The target was a HicB family antitoxin from a type II toxin-antitoxin system of Gammaproteobacteria.

Target sequence: MYFSVGIETPNDDTEAYSLVVPALCIGSYRCYSAADTENDIAAMATEAIQLMLETMKEDGFPVAELRDSGKLTYRQLADYQDCDNWLLLHVDVSAFMN

Its site combined strand residues (Y2 and L87 to H90), helical patches (A42, A43 and T46; K71 and L72) and loops (L66 to G70, and D92). The binder was an antibody Fv, with heavy and light chain residues marked HC and LC here. Residues without a prefix belong to the target, and numbering is sequential along each chain.

Starting design: VH: QVQLVQSGAEVKKPGSSVKVSCKASGGSINESLVSWVRQAPGQGLEWMGWIVPINGMANYAQKFQGRVIITADESSNTAYMELNSLKSEDTAVYYCAKVMDPKERGDEYGYGLTLAIWGQGTMVTVSS VL: DIVLTQTPLSLPVSLGDQASISCRSSQSLVDNNGDSELHWYLQKPGQSPKLLIYKASNRASGVPDRFSGSGSGTDFTLKISRVEAEDLGVYFCSQDLDDDDITFGAGTKLELK

Here is the predicted structure of the unmutated complex.
């Protein structure tokens, strides 16, 4: 499945990149992460997605019904206006299906 | 093996629209990323946009923003590209292409838009 | 936009020659994995493009061993060790570093002398 990852760039080198995965911010679920460097963003986002998908599977959530609306939709929403960049990630969700 | 079969050639007048179809057979493209690329006669390749058919997640090249609409029908395993307000410079062969599976690419993280499987192309001629 | 510059634009060869085609990017093509997102396609006359090389140096399935890609970052080369008649056509480099800025080189026509 393809996921959009919203990125908030830190103001200085002492702060981390803030990451959000809007497709996994549904109902009571929230998928946030952080990365110390730009090169760590993809790894940290992938791990956060996999951990959330594992939790959703354990809860009996229908992972096969998850949808990502794309960055063009999300950056119009107030919740994601602080994201200054977006990453498209592919994550294999087959292991997390019920 | 997935194959992409596109709709037939079209002749259009300036100011009209064209909608090209791209049907997959031998496998599903619904969770895949399908890209659209055009080639004017004797010219190079120009990316137009892409879609993930299962949910309609799409992105467009800045040049075509506002003129191109890429859609999909999950039930028919078909993607579509519509180009509006046609001009003579839109005369081209229009291709759809499926990206390489991320597992086959061997990516540790992220994605790629590498175009592994191409349709046969659809010639669109815009003339007065 | 990331600009890809191919040289030469036309490459006349005899069958059996070694051929070398260059692609230069206006920006680094290194992604988050440390891979260079530079790809090579061959378009034979009257045909759709076909993927040859992905991520600078990986041959796509069914591509003969005489094709090899090299380079990283901004400078890339496609080599054909012994040109065959089926290799004639136009070679394009392409980059897809970002999901909204996919670009192609102008092409290199490989043709008989």
């Amino acid at each position: 499945m393809y996921f959009s990852v919203g990125i908030e760039t830190p103001n200085d080198d002492t702060e981390a990149y803030s990451l959000v995965v809007p497709a996994l911010c549904i109902g009571s679920y929230r998928c946030y992460s952080a990365a110390d460097t730009e090169n760590d963003i993809a790894a940290m986002a992938t791990e956060a997605i996999q951990l959330m998908l594992e939790t959703m599977k354990e809860d009996g959530f229908p992972v096969a019904e998850l949808r990502d609306s794309g960055k063009l939709t999300y950056r119009q929403l107030a919740d994601y206006q602080d994201c200054d960049n977006w990453l498209l990630l592919h994550v294999d969700v087959s292991a997390f299906m019920n | 093996q997935v194959q992409l079969v596109q709709s037939g050639a079209e002749v259009k007048k300036p100011g009209s629209s064209v909608k090209v179809s791209c049907k997959a057979s031998g496998g599903s493209i619904n969770e895949s990323l399908v890209s659209w690329v055009r080639q004017a006669p004797g010219q190079g390749l120009e990316w137009m946009g892409w879609i993930v058919p299962i949910n309609g997640m799409a992105n467009y090249a800045q040049k075509f923003q506002g003129r191109v609409i890429i859609t999909a029908d999950e039930s028919s395993n078909t993607a579509y590209m519509e180009l509006n307000s046609l001009k003579s410079e839109d005369t081209a062969v229009y291709y759809c292409a499926k990206v390489m599976d991320p597992k086959e690419r061997g990516d540790e993280y992220g994605y790629g838009l590498t175009l592994a499987i191409w349709g046969q192309g659809t010639m669109v001629t815009v003339s007065s | 936009d990331i600009v890809l510059t191919q040289t030469p634009l036309s490459l006349p060869v005899s069958l059996g020659d070694q051929a070398s085609i260059s692609c230069r990017s206006s920006q680094s093509l290194v992604d988050n994995n440390g891979d260079s997102e530079l790809h090579w396609y061959l378009q034979k006359p009257g045909q759709s493009p076909k993927l040859l090389i992905y991520k600078a140096s990986n041959r796509a399935s069914g591509v003969p061993d005489r094709f090899s890609g090299s380079g990283s970052g901004t400078d890339f080369t496609l080599k054909i060790s012994r040109v065959e008649a089926e290799d004639l056509g136009v070679y394009f480099c392409s980059q897809d570093l970002d999901d909204d800025d996919i670009t192609f080189g102008a092409g290199t026509k490989l043709e008989l002398k």

At the start, HC L33 and HC V52 lay against Y2, and HC W50 against L88. HC I54 and HC N55 met R67, while HC M57 reached between the loop and the strands. In CDR-H3, HC P102 touched H90, HC K103 paired with D92, HC Y109 covered the helix around A43, and HC Y111 met L88. LC N32 sat by A42, and LC D99 and LC D100 paired with K71.

Every structure and outcome here was computed rather than measured, with binding judged by scoring predicted interfaces. Each round was built on and compared with the best design so far, called the reference.

In round 1, scoring LC D100Y suggested much poorer predicted binding. The CDR-L3 aspartate had formed a salt bridge with K71, and with tyrosine there the binder could not be placed reliably. A bulky, neutral ring was probably a poor substitute for a carboxylate beside that lysine.

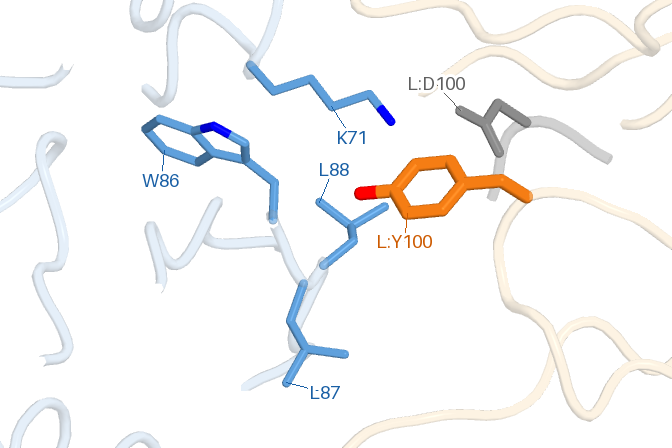
LC D100Y near target K71, W86, L87 and L88, with the old side chain gray, the new one orange and target residues blue. Only one of the repeated predictions is pictured each time, with dashes for its possible hydrogen bonds; the text goes by what most predictions agree on, which may be fewer bonds.

HC L33F and LC D99Y, applied together in round 2, yielded a binder predicted to be far looser. HC L33 had rested on Y2, while LC D99 had paired with K71 and touched L88. No dependable complex emerged. Lost charge pairing or crowding by the new rings could have been responsible, but the mutations were not separated.

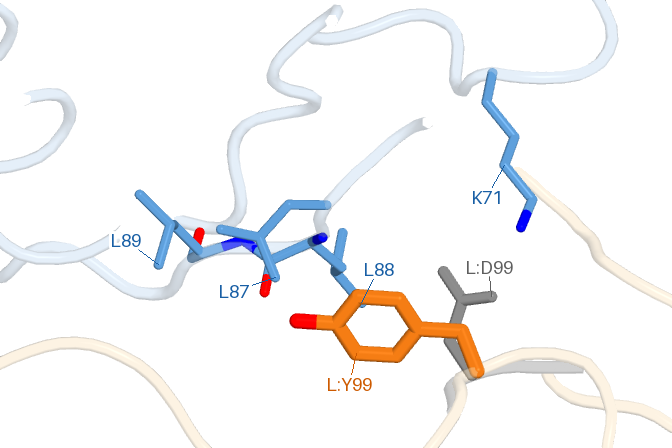
LC D99Y laid onto the earlier design's pose, with target K71, L87, L88 and L89.

Round 3 scored HC M57I. Predicted verdict: a large loss. This CDR-H2 methionine had touched Y2, D68, G70 and L88, whereas the variant's position on the target was uncertain. A flexible, unbranched chain may have fitted between loop and strands in a way that the shorter, β-branched isoleucine could not.

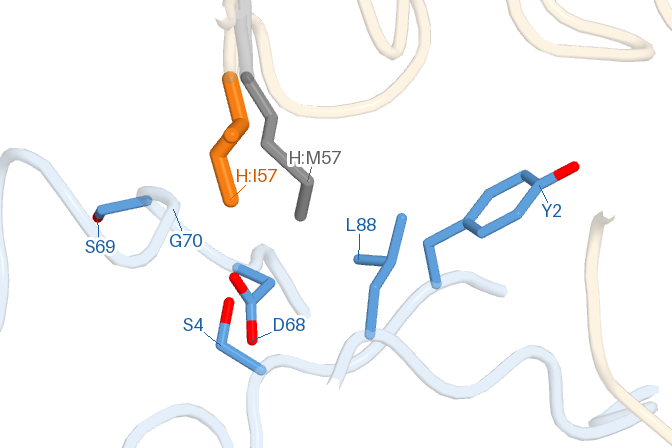
HC M57I laid onto the earlier design's pose, with target Y2, D68, G70 and L88.

Round 4 set HC L33R plus HC M57I against the target: strongly unfavorable in the prediction. HC L33 had contacted Y2, as had the methionine, and the variant had no trustworthy binding geometry. Since HC M57I alone had already been very costly, the round said little about arginine in CDR-H1.

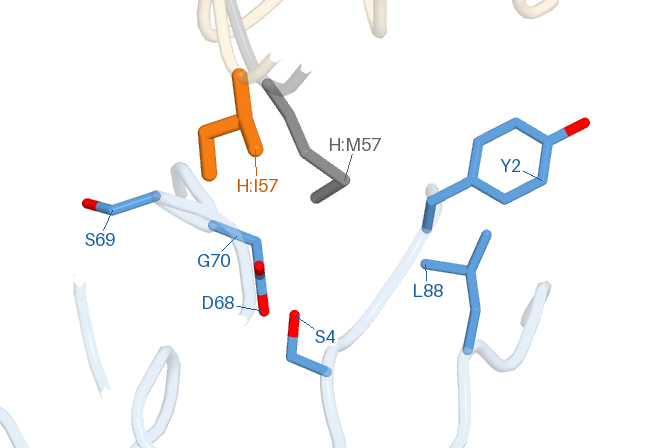
HC M57I from round 4, overlaid on the earlier design's pose beside target Y2, D68, G70 and L88.

Once LC N32T was made in round 5, the modelled interaction stayed about as strong as in the reference. The CDR-L1 asparagine had leaned on A42. Threonine only grazed E38, N39 and A42, and HC M57 lost touch with L88. Exchanging one small polar side chain for another apparently mattered little, and the starting design remained the reference.

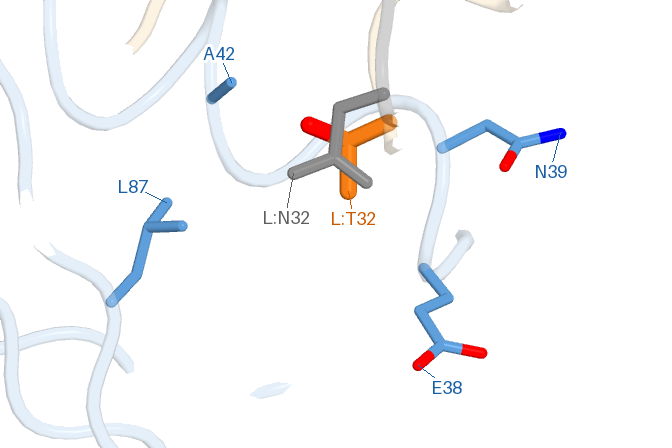
LC N32T with target E38, N39, A42 and L87.

In round 6, scoring HC N55D pointed to much better predicted binding. Aspartate kept the asparagine's contact with R67, reached D68 and hydrogen-bonded to its backbone. Framework residue HC Y60 also came against L72. A carboxylate is a strong hydrogen-bond acceptor and may also have suited the positive charge of R67, although no salt bridge was seen. HC N55D was carried forward.

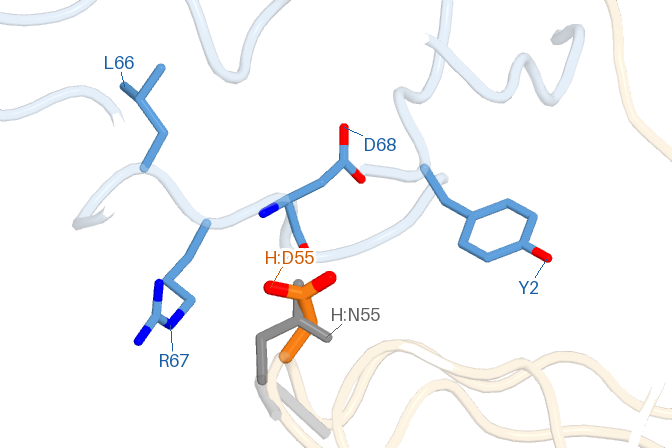
HC N55D with target Y2, L66, R67 and D68.

HC P102L, applied to this new reference in round 7, gave a far looser binder in the prediction. Proline had sat against H90, but leucine met Q76 and L77, with the Fv docked differently. Proline restricts the backbone, so it may have held CDR-H3 in the shape needed for the original site.

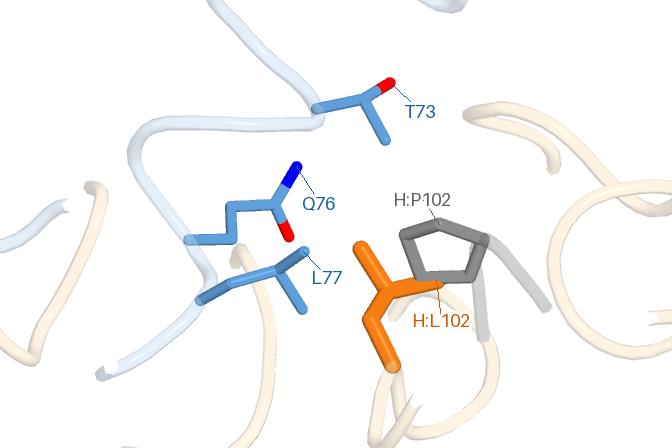
HC P102L with the old binder laid onto the new pose, showing target T73, Q76 and L77.

Round 8 scored HC M57I, now on the HC D55 background. Computed verdict: a large loss. Methionine had spanned Y2, D68, S69, G70 and L88, and isoleucine again left the docking unresolved. The nearby hydrogen bond evidently did not make up for the change in side-chain shape.

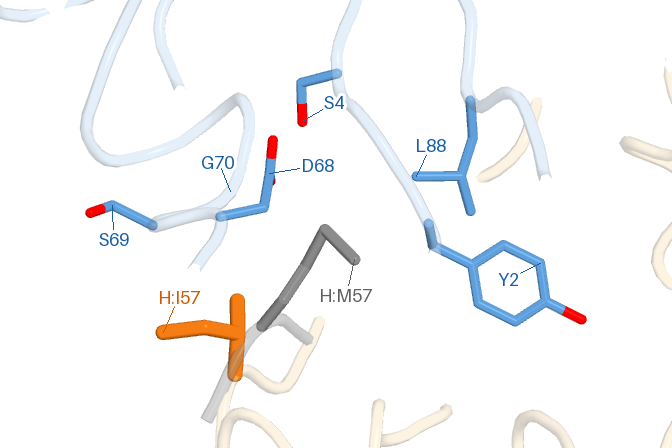
HC M57I with target Y2, S4, D68, S69, G70 and L88.

Round 9 put HC V52W with HC Y109I against the target: predicted to be highly unfavorable. The valine had touched Y2 and the tyrosine had covered A42, A43 and T46, but the variant gave no credible complex. Tryptophan may have been too large, or isoleucine may have lacked the flat face that suits a helix of small residues. Neither was tested alone.

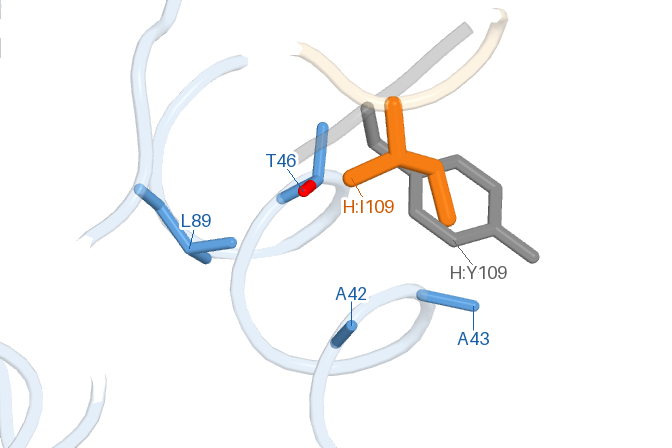
HC Y109I with target A42, A43, T46 and L89.

With LC N32I made in round 10, the computed interaction was preserved at about the level of the reference. Isoleucine retained A42 and added L87. Meanwhile HC Y111 moved from L88 to L87, and HC M57 lost Y2. The gains and losses may have cancelled, and the mutation was not kept.

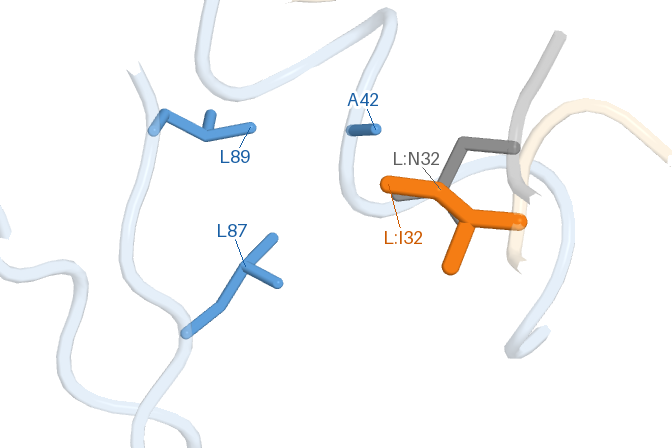
LC N32I with target A42, L87 and L89.

Scoring LC N32F in round 11 suggested better predicted binding. Where asparagine had met only A42, phenylalanine lay against E38, A42 and L87. HC Y111 again traded L88 for L87, a shift that had brought no net gain in round 10. The ring probably filled the space between helix and strand more fully than threonine or isoleucine had. LC N32F joined HC N55D in the reference.

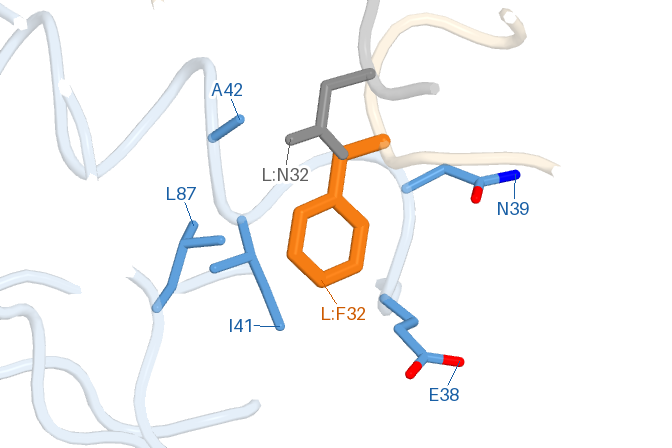
LC N32F with target E38, N39, I41, A42 and L87.

HC V52G and HC Y111F, applied in round 12, yielded a binder expected to be much looser. The old side chains had contacted Y2 and L87 respectively, and the variant found no reliable placement. Glycine removed a hydrophobic side chain and freed the backbone, while phenylalanine removed only a hydroxyl, but the cost could not be assigned to either.

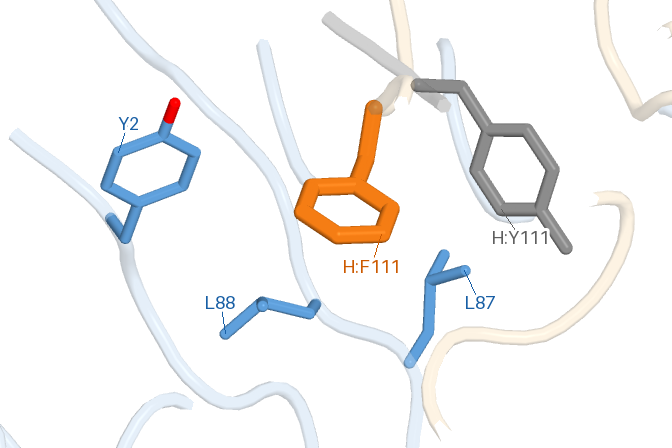
HC Y111F with target Y2, L87 and L88.

Round 13 scored HC I54D. Predicted verdict: a large loss. Isoleucine had pressed against R67, which aspartate scarcely reached, and LC F32 shifted from A42 to I7. Although an acid beside an arginine might seem attractive, this position probably depended on nonpolar packing against the arginine's long side chain.

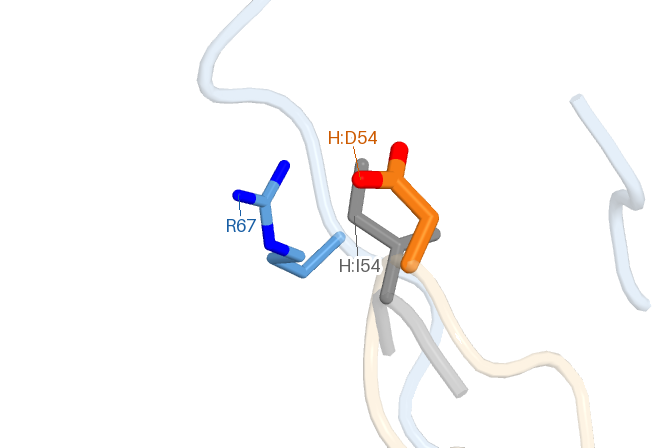
HC I54D with target R67.

Round 14 tested HC D55N and LC F32S against the target: computed to be very unfavorable. The aspartate had hydrogen-bonded to the D68 backbone, and the ring had covered E38, A42 and L87. Without them no convincing complex was obtained. This agreed with rounds 6 and 11, though it did not show each mutation's share.

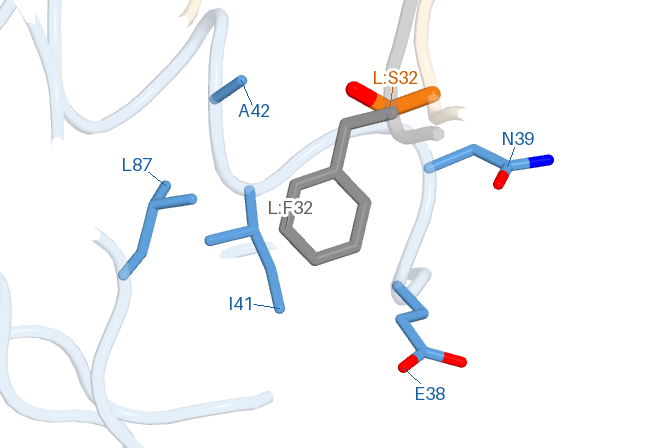
LC F32S with target E38, N39, I41, A42 and L87.

Once HC G56D and HC E108T were made in round 15, the predicted interaction was strengthened. Neither position, in CDR-H2 and CDR-H3 respectively, touched the target consistently before or after. The contacts therefore did not explain the gain, and neither mutation could be credited alone. Both entered the reference.

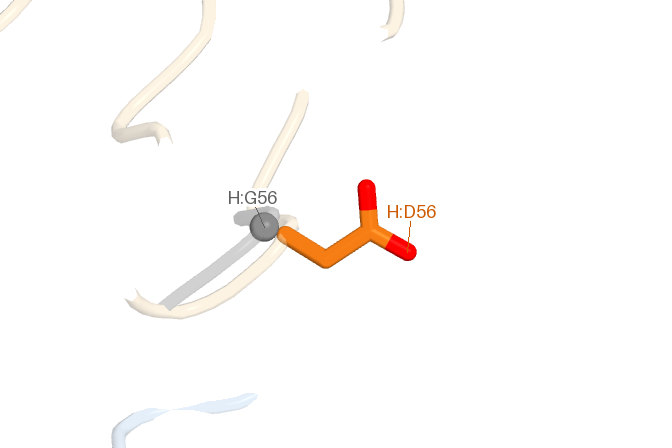
HC G56D, with no target residue close enough to be drawn.

In round 16, scoring HC V52T suggested far poorer predicted binding. Threonine still met Y2, as valine had. HC M57 lost L88, but that had also happened in round 5 without evident cost. As valine and threonine are almost the same shape, a likelier cause was placing a hydroxyl where a methyl had helped form a nonpolar contact.

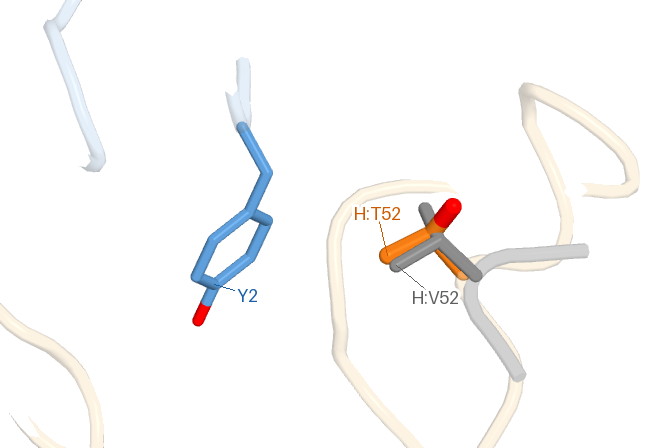
HC V52T with target Y2.

HC Y111M, applied in round 17, yielded a binder predicted to be about equivalent to the reference. Methionine lay against L87 just as tyrosine had, suggesting that hydrophobic bulk served here without an aromatic ring. The mutation was not carried forward.

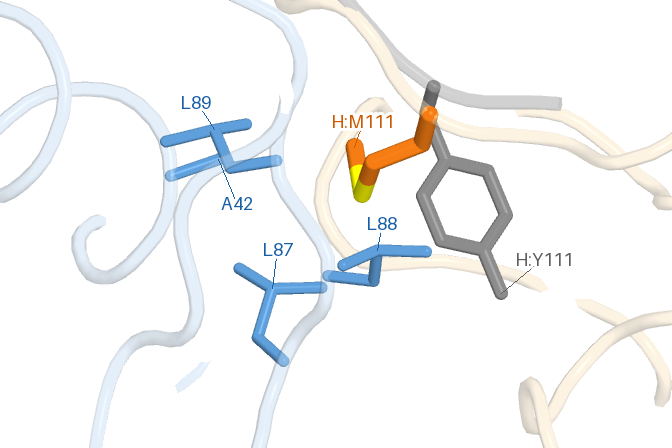
HC Y111M with target A42, L87, L88 and L89.

The best design overall was the reference set in round 15, carrying HC N55D, HC G56D, HC E108T and LC N32F. It was predicted to bind far better than the start, and its interface was modelled with confidence.

Final design: VH: QVQLVQSGAEVKKPGSSVKVSCKASGGSINESLVSWVRQAPGQGLEWMGWIVPIDDMANYAQKFQGRVIITADESSNTAYMELNSLKSEDTAVYYCAKVMDPKERGDTYGYGLTLAIWGQGTMVTVSS VL: DIVLTQTPLSLPVSLGDQASISCRSSQSLVDFNGDSELHWYLQKPGQSPKLLIYKASNRASGVPDRFSGSGSGTDFTLKISRVEAEDLGVYFCSQDLDDDDITFGAGTKLELK

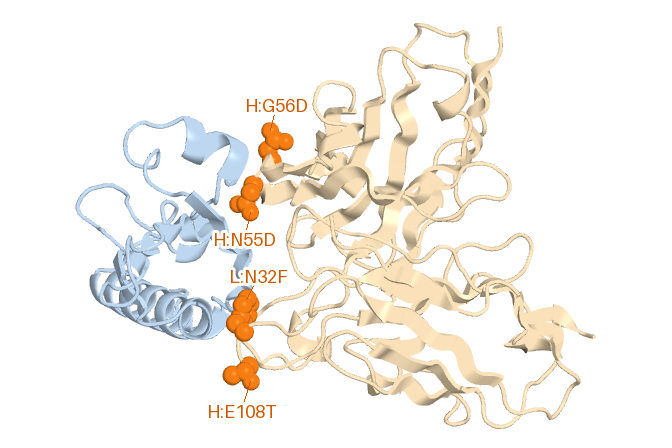
The whole final complex, with the target pale blue, the binder pale orange and the side chains that differ from the start as orange spheres.

Around Y2 and the R67 loop, the predictions favored a closely fitted CDR-H2: nonpolar HC V52 on Y2, hydrophobic HC I54 on R67, HC D55 bonding to the D68 backbone, and flexible HC M57 between the loop and L88. They preferred an aromatic ring at LC 32, across A42 and L87, and an acid at LC 100 beside K71. They also favored keeping HC P102 by H90, accepted tyrosine or methionine at HC 111, and preferred HC D56 with HC T108 for reasons the contacts did not reveal.

The modelled interface further included HC L33 on Y2, HC W50 on L88, HC Y60 on L72, HC Y109 on the helix, salt bridges from LC D99 to K71 and HC K103 to D92, and backbone hydrogen bonds from HC I54 to R67 and HC G110 to H90. None of these interactions was tested in isolation. The changes to avoid, according to the predictions, were polar replacements at HC 52 or HC 54, β-branched isoleucine at HC 57, leucine in place of HC P102, and trading the charge beside K71 for a bulky ring.